User: Which surface of the target, a B box-type domain-containing protein from Thermodesulfobacteriota, does this nanobody cover?

Target: MEKEKRKKKKLAPGICDFCGEESPLCYICTHCEFTICQRCFIEHQKLFTRTGVTWVCPNCLNWETL

Starting nanobody: QVQLVESGGGSAQPGGSLRLSCAVSGSISSINAYGWFRQAPGKQRELVARINRKTGRTNYADSVKGRFTISRDNGWNTVYLQSNSLKPEDSAVYYCNVLIFYIEYDSEENYWGQGTQVTVSS

Structure prediction before any mutation:
Amino acid sequence: MEKEKRKKKKLAPGICDFCGEESPLCYICTHCEFTICQRCFIEHQKLFTRTGVTWVCPNCLNWETL
Amino acid sequence: QVQLVESGGGSAQPGGSLRLSCAVSGSISSINAYGWFRQAPGKQRELVARINRKTGRTNYADSVKGRFTISRDNGWNTVYLQSNSLKPEDSAVYYCNVLIFYIEYDSEENYWGQGTQVTVSS
């Protein structure tokens, strides 16, 4: 029986590693779990967005898909 | 500006332990996160562990989870990597790293130490 692959959720609850506050809506790096709330991500897009569909995690330097 | 100095590297037997230290001086209040990366010959530099200065939250590479622990002193002047249950695959140069966000410019910088060698005998 083939294992069901877990679908990656783009936004999830977490504590933002940028501002330190809880948010119900965070992007989470799949490699190191760096967590950034949607508000900080939108406000500081140049820090995190490298294209319209990707971002680079500042913790581990791996790219992520939006 | 920050300065990073690693220490505590050396040789270990499989199953042994080493404790790496990184002394951090300069503008500590601007640091978002401290980390440890490693690079083995012929491989890319990889994240080992991170600790967020604002939240205290830690993150680990899957390959070291349960074996390595990142920690710090009360003043964030020194960060540590406690490396237990060492394997030959952990042999690498280990680098201390700090992540600084420059919010005025929407940019970030990673600052690196000189590295310290860890060798786990086969």

Expert: The site spans the target's strand and loop residues from Ile15 to Gly20 and Cys32 to Thr35, a partly helical stretch from His44 to Thr49, and Pro58 to Leu61. The starting nanobody has no reliable placement there. Every structure and binding effect here is computed, not measured. Mutations are always in the binder, numbered sequentially without an antibody scheme.

User: Which way does affinity move with Phe101→Ile in CDR3?

Expert: Downward, in the prediction, so Phe101 stays. A flat aromatic ring becomes a smaller, branched side chain, but neither version docks reliably, so contacts cannot explain the drop.

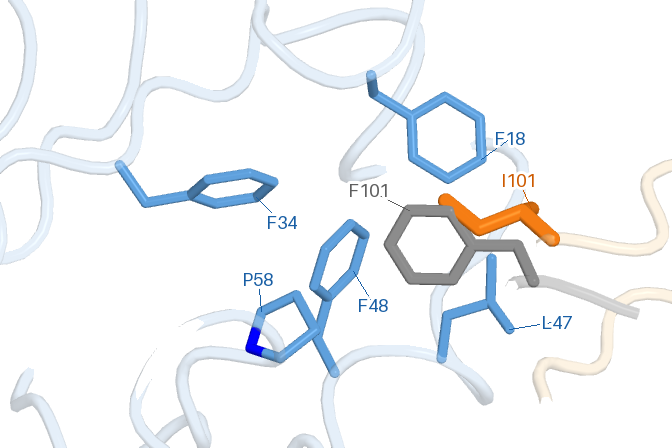
Phe101→Ile near target Phe18, Leu47 and Pro58, with the old side chain gray, the new one orange and target residues blue. Here and below, any dashes link polar atoms that lie close in one sampled model; a bond that most other predictions lack is treated as absent in the text.

User: Is the Thr55→Tyr variant, in CDR2, a weaker or stronger partner?

Expert: Weaker, the model suggests, and Thr55 is kept. Tyrosine is much bulkier and might crowd its surroundings, though there is no dependable pose to check.

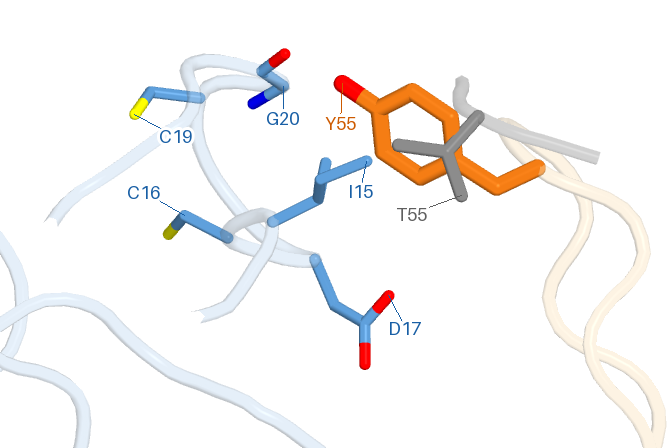
Thr55→Tyr near target Ile15, Asp17 and Gly20.

User: Does Asn59→Leu in CDR2 leave affinity intact?

Expert: Yes, predicted affinity is about the same. Replacing a polar amide with a hydrophobic side chain leaves the placement unresolved, and the starting sequence remains the best design so far.

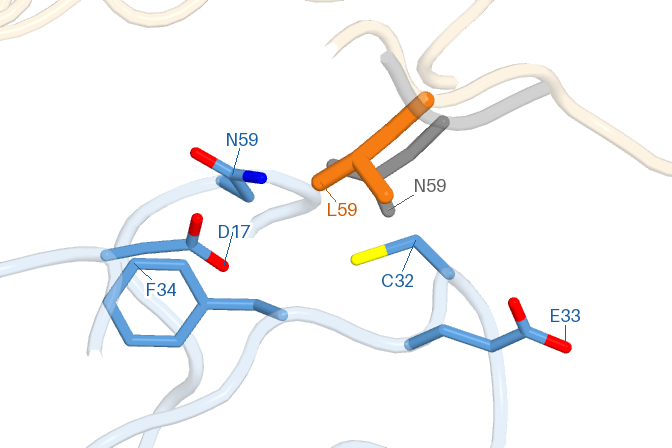
Binder Asn59→Leu near target Glu33, Phe34 and Asn59.

User: Can Ala33→His/Arg50→Val/Asp106→Phe out-bind the best design so far?

Expert: No, it is predicted to fall short and is set aside. All three CDRs change at once and the docking stays uncertain, so no single mutation can be blamed.

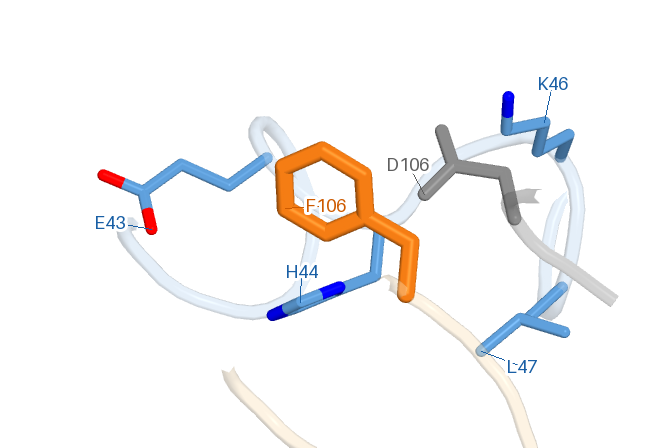
Asp106→Phe near target His44, Lys46 and Leu47.

User: What does Asp106→Tyr do to binding?

Expert: Nothing notable; computed binding holds steady, and Asp106 stays. Exchanging this CDR3 acid for an aromatic ring is not enough to give the nanobody a defined position.

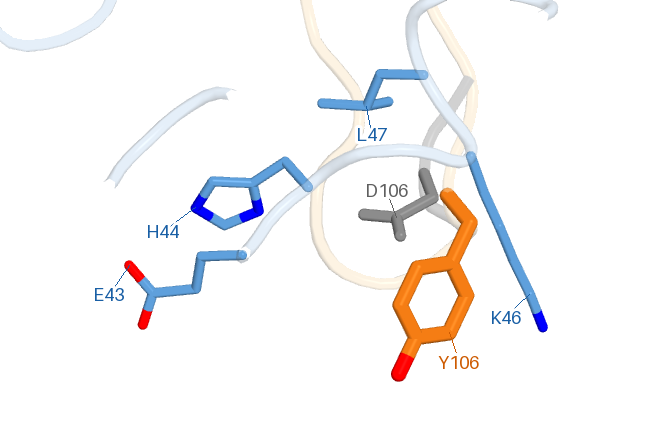
Asp106→Tyr near target Glu43, His44 and Lys46.

User: True or false: Glu108→Lys would outperform the best design so far.

Expert: True, by prediction, and it is carried forward. A credible complex now emerges, with Lys108 in CDR3 hydrogen-bonding to the backbone of target Leu47 and resting against target Pro58. Lysine can donate a hydrogen bond to a backbone carbonyl, which glutamate normally cannot, and that may help fix the loop in place.

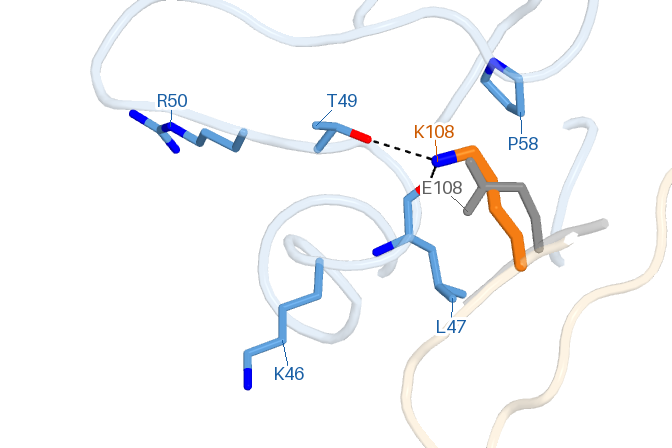
Glu108→Lys near target Leu47, Thr49 and Pro58.

User: Where does affinity go with Arg50→Leu/Arg57→Tyr/Leu99→Phe?

Expert: Steeply downward in the model, so the Lys108 design stands. Binder Arg50 hydrogen-bonds to the backbone of target Pro58 and Asn59, binder Arg57 makes a salt bridge with target Asp17 and a hydrogen bond to Thr35, and binder Leu99 lies against target Pro58. With all three replaced, the pose becomes unreliable. Losing the charge pair is one plausible contributor.

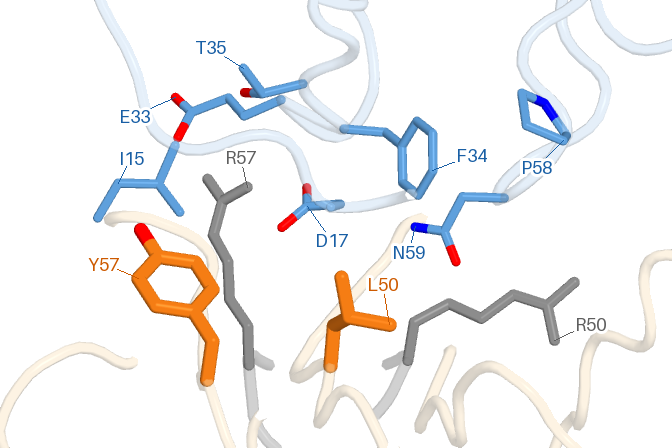
Arg57→Tyr and Arg50→Leu near target Asp17, Thr35, Pro58 and Asn59.

User: Does Phe101→Tyr make a weaker or stronger partner?

Expert: Stronger, according to the prediction, and it becomes the best design so far. Tyrosine keeps phenylalanine's hydrophobic contacts with target Phe18, Leu47 and Pro58, while binder Lys108 now also leans on target Leu47. The added hydroxyl shows no hydrogen bond to the target, so the contacts only partly explain the gain.

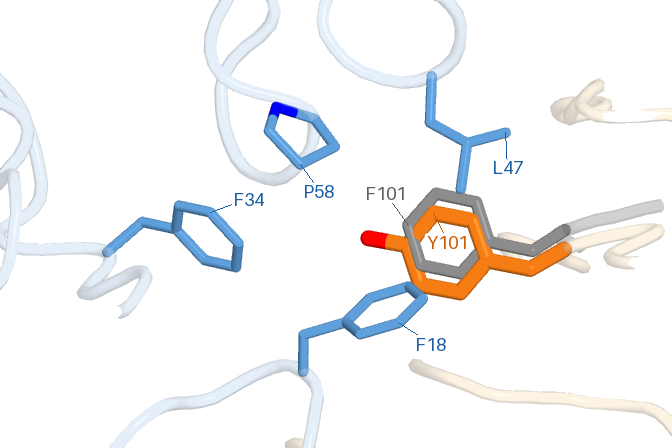
Phe101→Tyr near target Phe18, Leu47 and Pro58.

User: Is affinity preserved with Thr55→Arg/Tyr101→Leu/Ser107→Gln?

Expert: No, predicted affinity drops sharply, and the set is discarded. Binder Thr55 and Ser107 only graze the target, whereas Tyr101 nestles against its hydrophobic patch. The variant has no trustworthy placement. Removing the ring is a reasonable suspect, but the two enlarged side chains could also interfere.

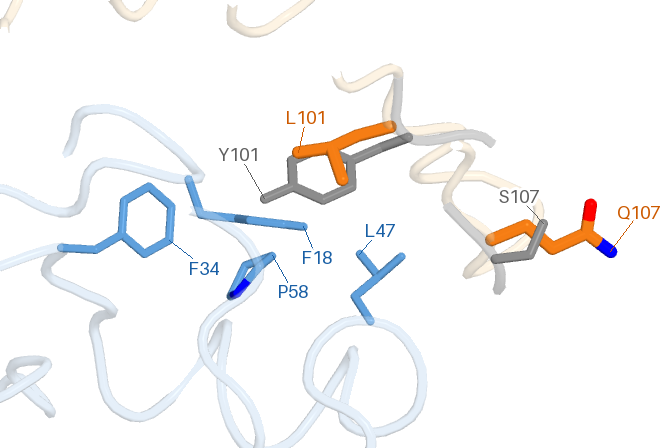
Tyr101→Leu and Ser107→Gln near target Phe18, Leu47 and Pro58.

User: Can Asn52→Ser beat the best design so far?

Expert: No, it falls short in the calculation, so Asn52 stays. This CDR2 asparagine hydrogen-bonds to the backbone of target Asp17, while serine makes no lasting contact. Serine is polar too, but probably too short to bridge the gap.

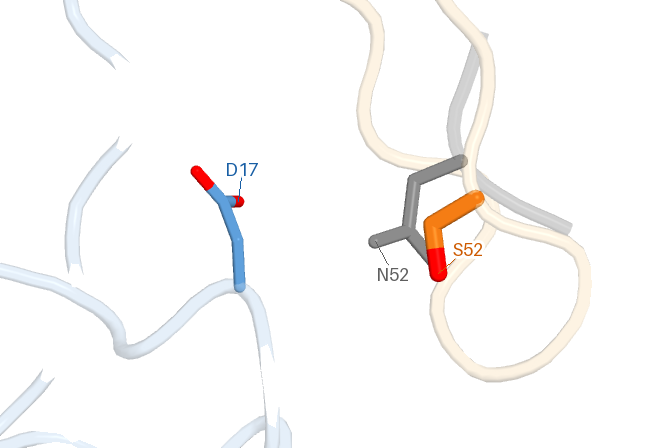
Asn52→Ser near target Asp17.

User: How does Arg50→Tyr affect binding?

Expert: It greatly weakens predicted binding and is not kept. Arginine reaches the backbone of target Pro58 and Asn59, but with tyrosine the complex is no longer well defined. The cause could be the lost hydrogen bonds or a rigid ring that fits poorly where a flexible chain lies.

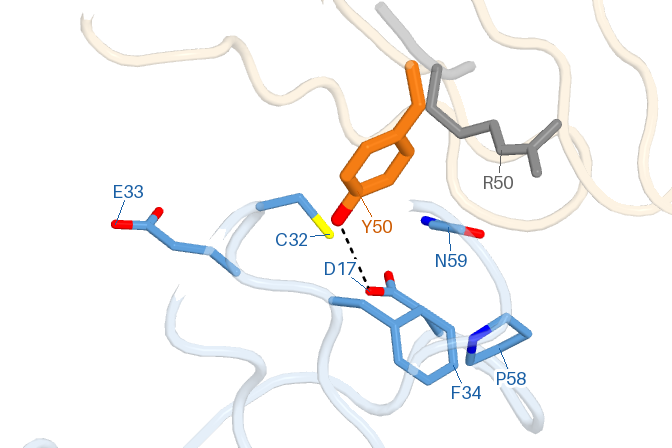
Arg50→Tyr near target Phe34, Pro58 and Asn59.

User: True or false: Asn59→Phe/Asp106→Ser would bind better than the best design so far.

Expert: True, in the model, and both mutations are adopted. Binder Asn59 hydrogen-bonds to target Asn59 and the Cys32 backbone; phenylalanine instead spreads across target Asp17, Glu33, Phe34 and Asn59. Binder Ser106 touches target Lys46, as the aspartate does. Elsewhere, binder Ile103 gains target His44, while Arg57 loses its bond to target Thr35 and Lys108 loses some packing. The ring's broad contact may outweigh these losses, though this trial cannot separate the two mutations.

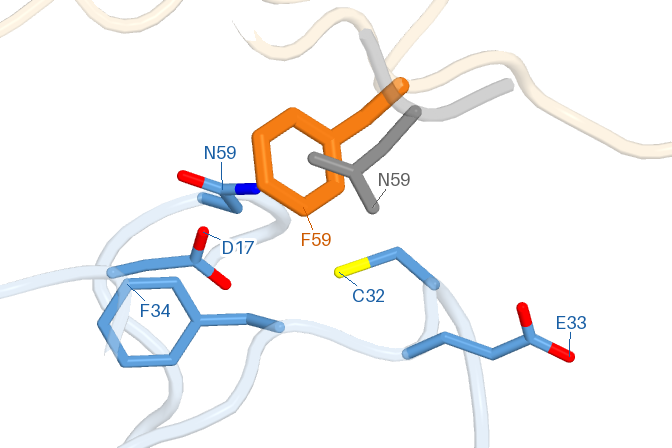
Binder Asn59→Phe near target Asp17, Glu33, Phe34 and Asn59.

User: In which direction does Ile103→Asn move affinity?

Expert: Far downward, by prediction, so Ile103 is retained. This CDR3 isoleucine sits against target Phe18 and His44, and with asparagine the docking becomes uncertain. The side chains are similar in size, which suggests that hydrophobic character is what matters here.

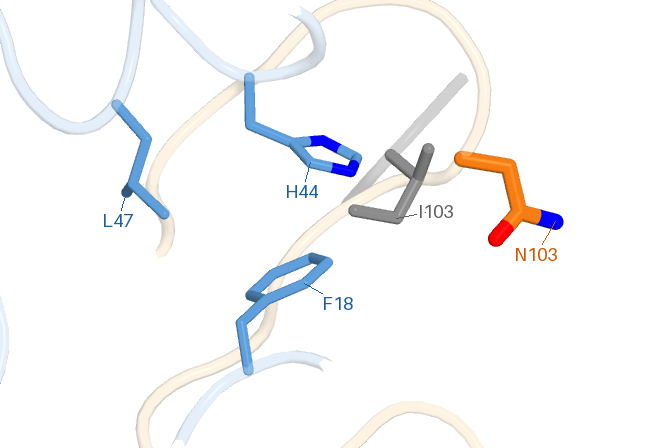
Ile103→Asn near target Phe18, His44 and Leu47.

User: Is Lys54→Asn/Tyr101→Ile a weaker or stronger partner?

Expert: Much weaker, as modelled, and neither mutation is kept. Binder residue 54 trades a hydrogen bond to the target's Cys19 backbone for bonds to the Asp17 and Phe18 backbone. Ile101 still meets target Phe18 and Leu47 but misses Phe48, which the tyrosine reaches in the current design. Among other shifts, binder Phe37 loses target Leu61. The result fits a preference for a ring at 101, since isoleucine alone also fares worse in the starting sequence.

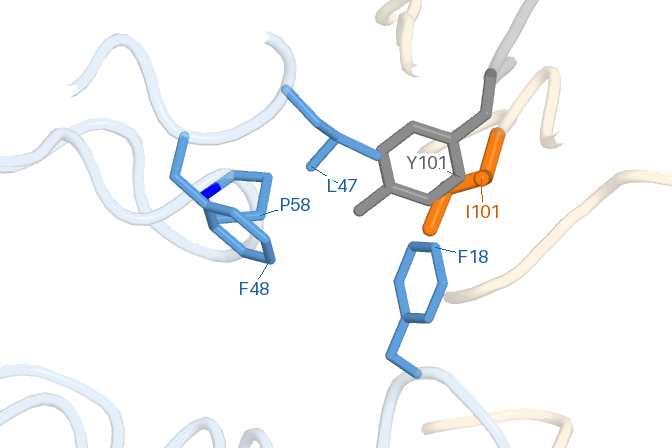
Tyr101→Ile near target Phe18, Leu47, Phe48 and Pro58.

User: Does Arg50→Gly/Tyr101→Phe/Asn110→His leave affinity intact?

Expert: Predicted affinity actually increases, making this the best design so far. Gly50 gives up the arginine's contacts, but His110 hydrogen-bonds to the backbone of target Pro58 and presses against Leu61, which Asn110 only brushes. Phe101 touches target Pro58 as well as Phe18, Leu47 and Phe48. Binder Asn32, Asn52 and Thr55 gain contacts around target Ile15 and Asp17, while binder Phe59 and Ile103 lose some.

No mutation can take sole credit, but histidine may take over arginine's backbone bond. Arg50 is dispensable in this setting, so tyrosine's trouble there may be its bulk.

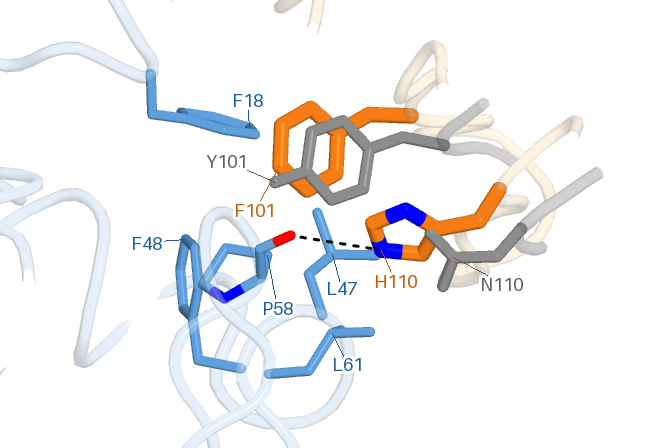
Tyr101→Phe and Asn110→His near target Phe18, Phe48, Pro58 and Leu61.

User: Can Phe59→Leu out-bind the best design so far?

Expert: No, it is expected to bind less well, so binder Phe59 stays. Phenylalanine covers target Glu33 and Phe34, whereas leucine meets Cys32 and Glu33. Neighboring binder Arg57 also loses its bonds to target Thr35 and the Glu33 backbone, gaining one to the Ile15 backbone. The ring may both reach target Phe34 and steady the arginine, consistent with leucine offering no earlier gain over asparagine.

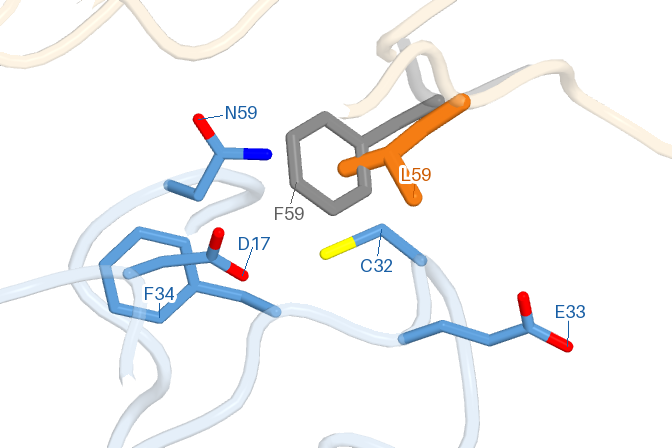
Phe59→Leu near target Cys32, Glu33 and Phe34.

User: What does Arg57→Gln/Leu99→Asn/Ser106→Gly do to binding?

Expert: It severely weakens computed binding, and the set is dropped. Neutral glutamine cannot reproduce Arg57's salt bridge with target Asp17, asparagine puts a polar group where Leu99 meets target Pro58, and glycine removes the side chain beside target Lys46. No convincing pose remains, and any of these changes could contribute.

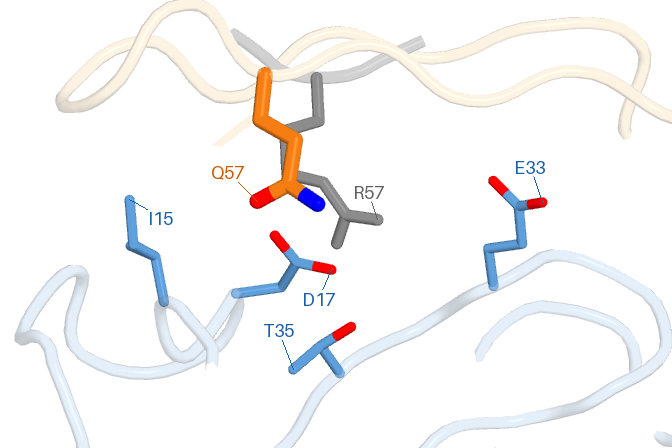
Arg57→Gln near target Asp17, Glu33 and Thr35.

User: True or false: Asn32→Leu/Ser107→Thr/His110→Leu would outperform the best design so far.

Expert: False; it is predicted to underperform by a wide margin and is set aside. Binder Asn32 and His110 hydrogen-bond to the target's backbone at Asp17 and Pro58, respectively, while Ser107 just skims target Leu47. The variant cannot be placed reliably. Leucine side chains form no hydrogen bonds, so those substitutions seem likelier causes than the mild change to threonine.

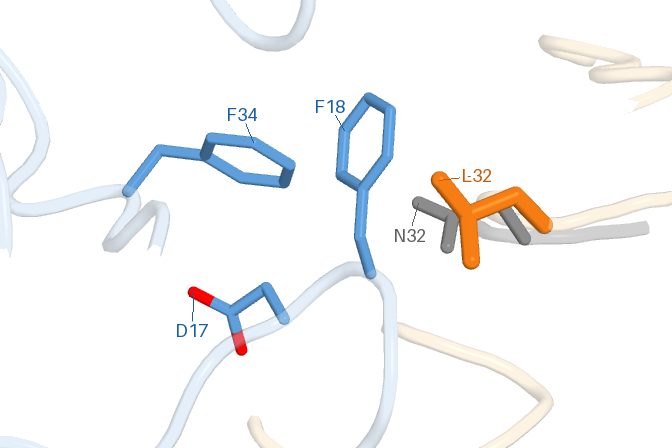
Asn32→Leu near target Asp17, Phe18 and Phe34.

User: Which way does affinity move with Thr55→Asp/Leu99→Trp?

Expert: Sharply downward in the prediction, with no dependable pose, so neither is adopted. Thr55 touches target Ile15 and hydrogen-bonds to Asp17, which an aspartate could repel. Tryptophan may also be too large for Leu99's place against target Pro58. The two effects cannot be separated.

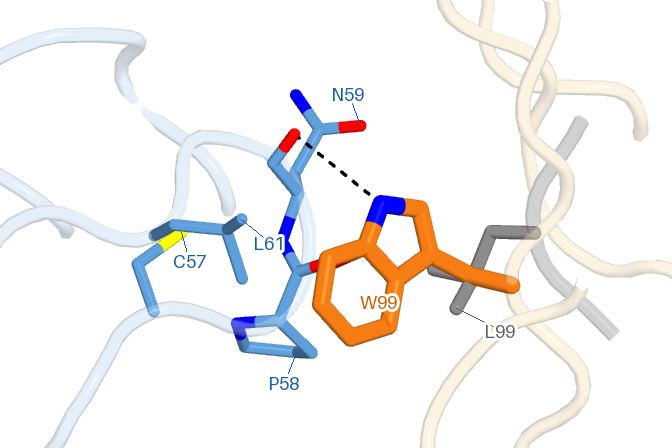
Leu99→Trp near target Pro58, Asn59 and Leu61.

User: Which design is best overall?

Expert: The one carrying Arg50→Gly/Asn59→Phe/Asp106→Ser/Glu108→Lys/Asn110→His, with position 101 back at phenylalanine. It has a well-defined modelled interface and is predicted to bind far better than the start.

Final nanobody: QVQLVESGGGSAQPGGSLRLSCAVSGSISSINAYGWFRQAPGKQRELVAGINRKTGRTFYADSVKGRFTISRDNGWNTVYLQSNSLKPEDSAVYYCNVLIFYIEYSSKEHYWGQGTQVTVSS

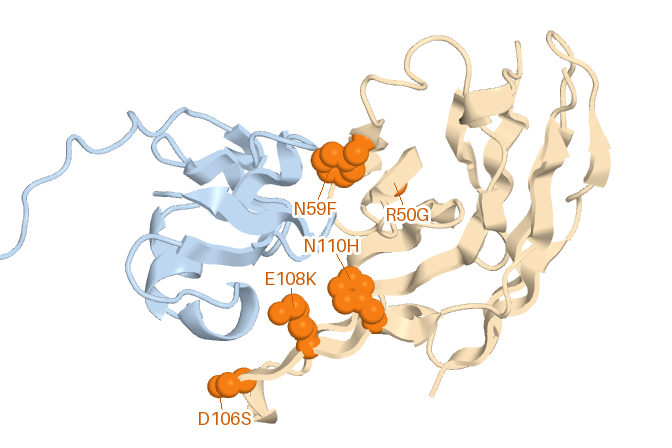
The whole final complex, with the target pale blue, the binder pale orange and side chains that differ from the start as orange spheres.

User: What does this target want from a binder?

Expert: The predictions favor hydrophobic cover for the target's Phe18, Leu47, Phe48 and Pro58, supplied by an aromatic ring at binder position 101, with Ile103 and Leu99 alongside. They also favor binder Phe59 against target Phe34. The framework's Phe37, Leu47 and Trp112 cover target Cys60 and Leu61, though none is varied here.

Around target Asp17, the favored partners are polar: Asn32 and Asn52 for its backbone, Thr55 for a further hydrogen bond, and Arg57 for its charge. Binder Lys108 bonds to target Thr49 and the Leu47 backbone, and His110 to the target's Pro58 backbone. The support for Asn32, Arg57, Leu99 and His110 comes only from contacts and combined mutations.

Single mutations argue against glutamate at binder position 108, tyrosine at 50 or 55, a shorter side chain at 52, a polar one at 103, and trading the rings at 59 or 101 for aliphatic chains.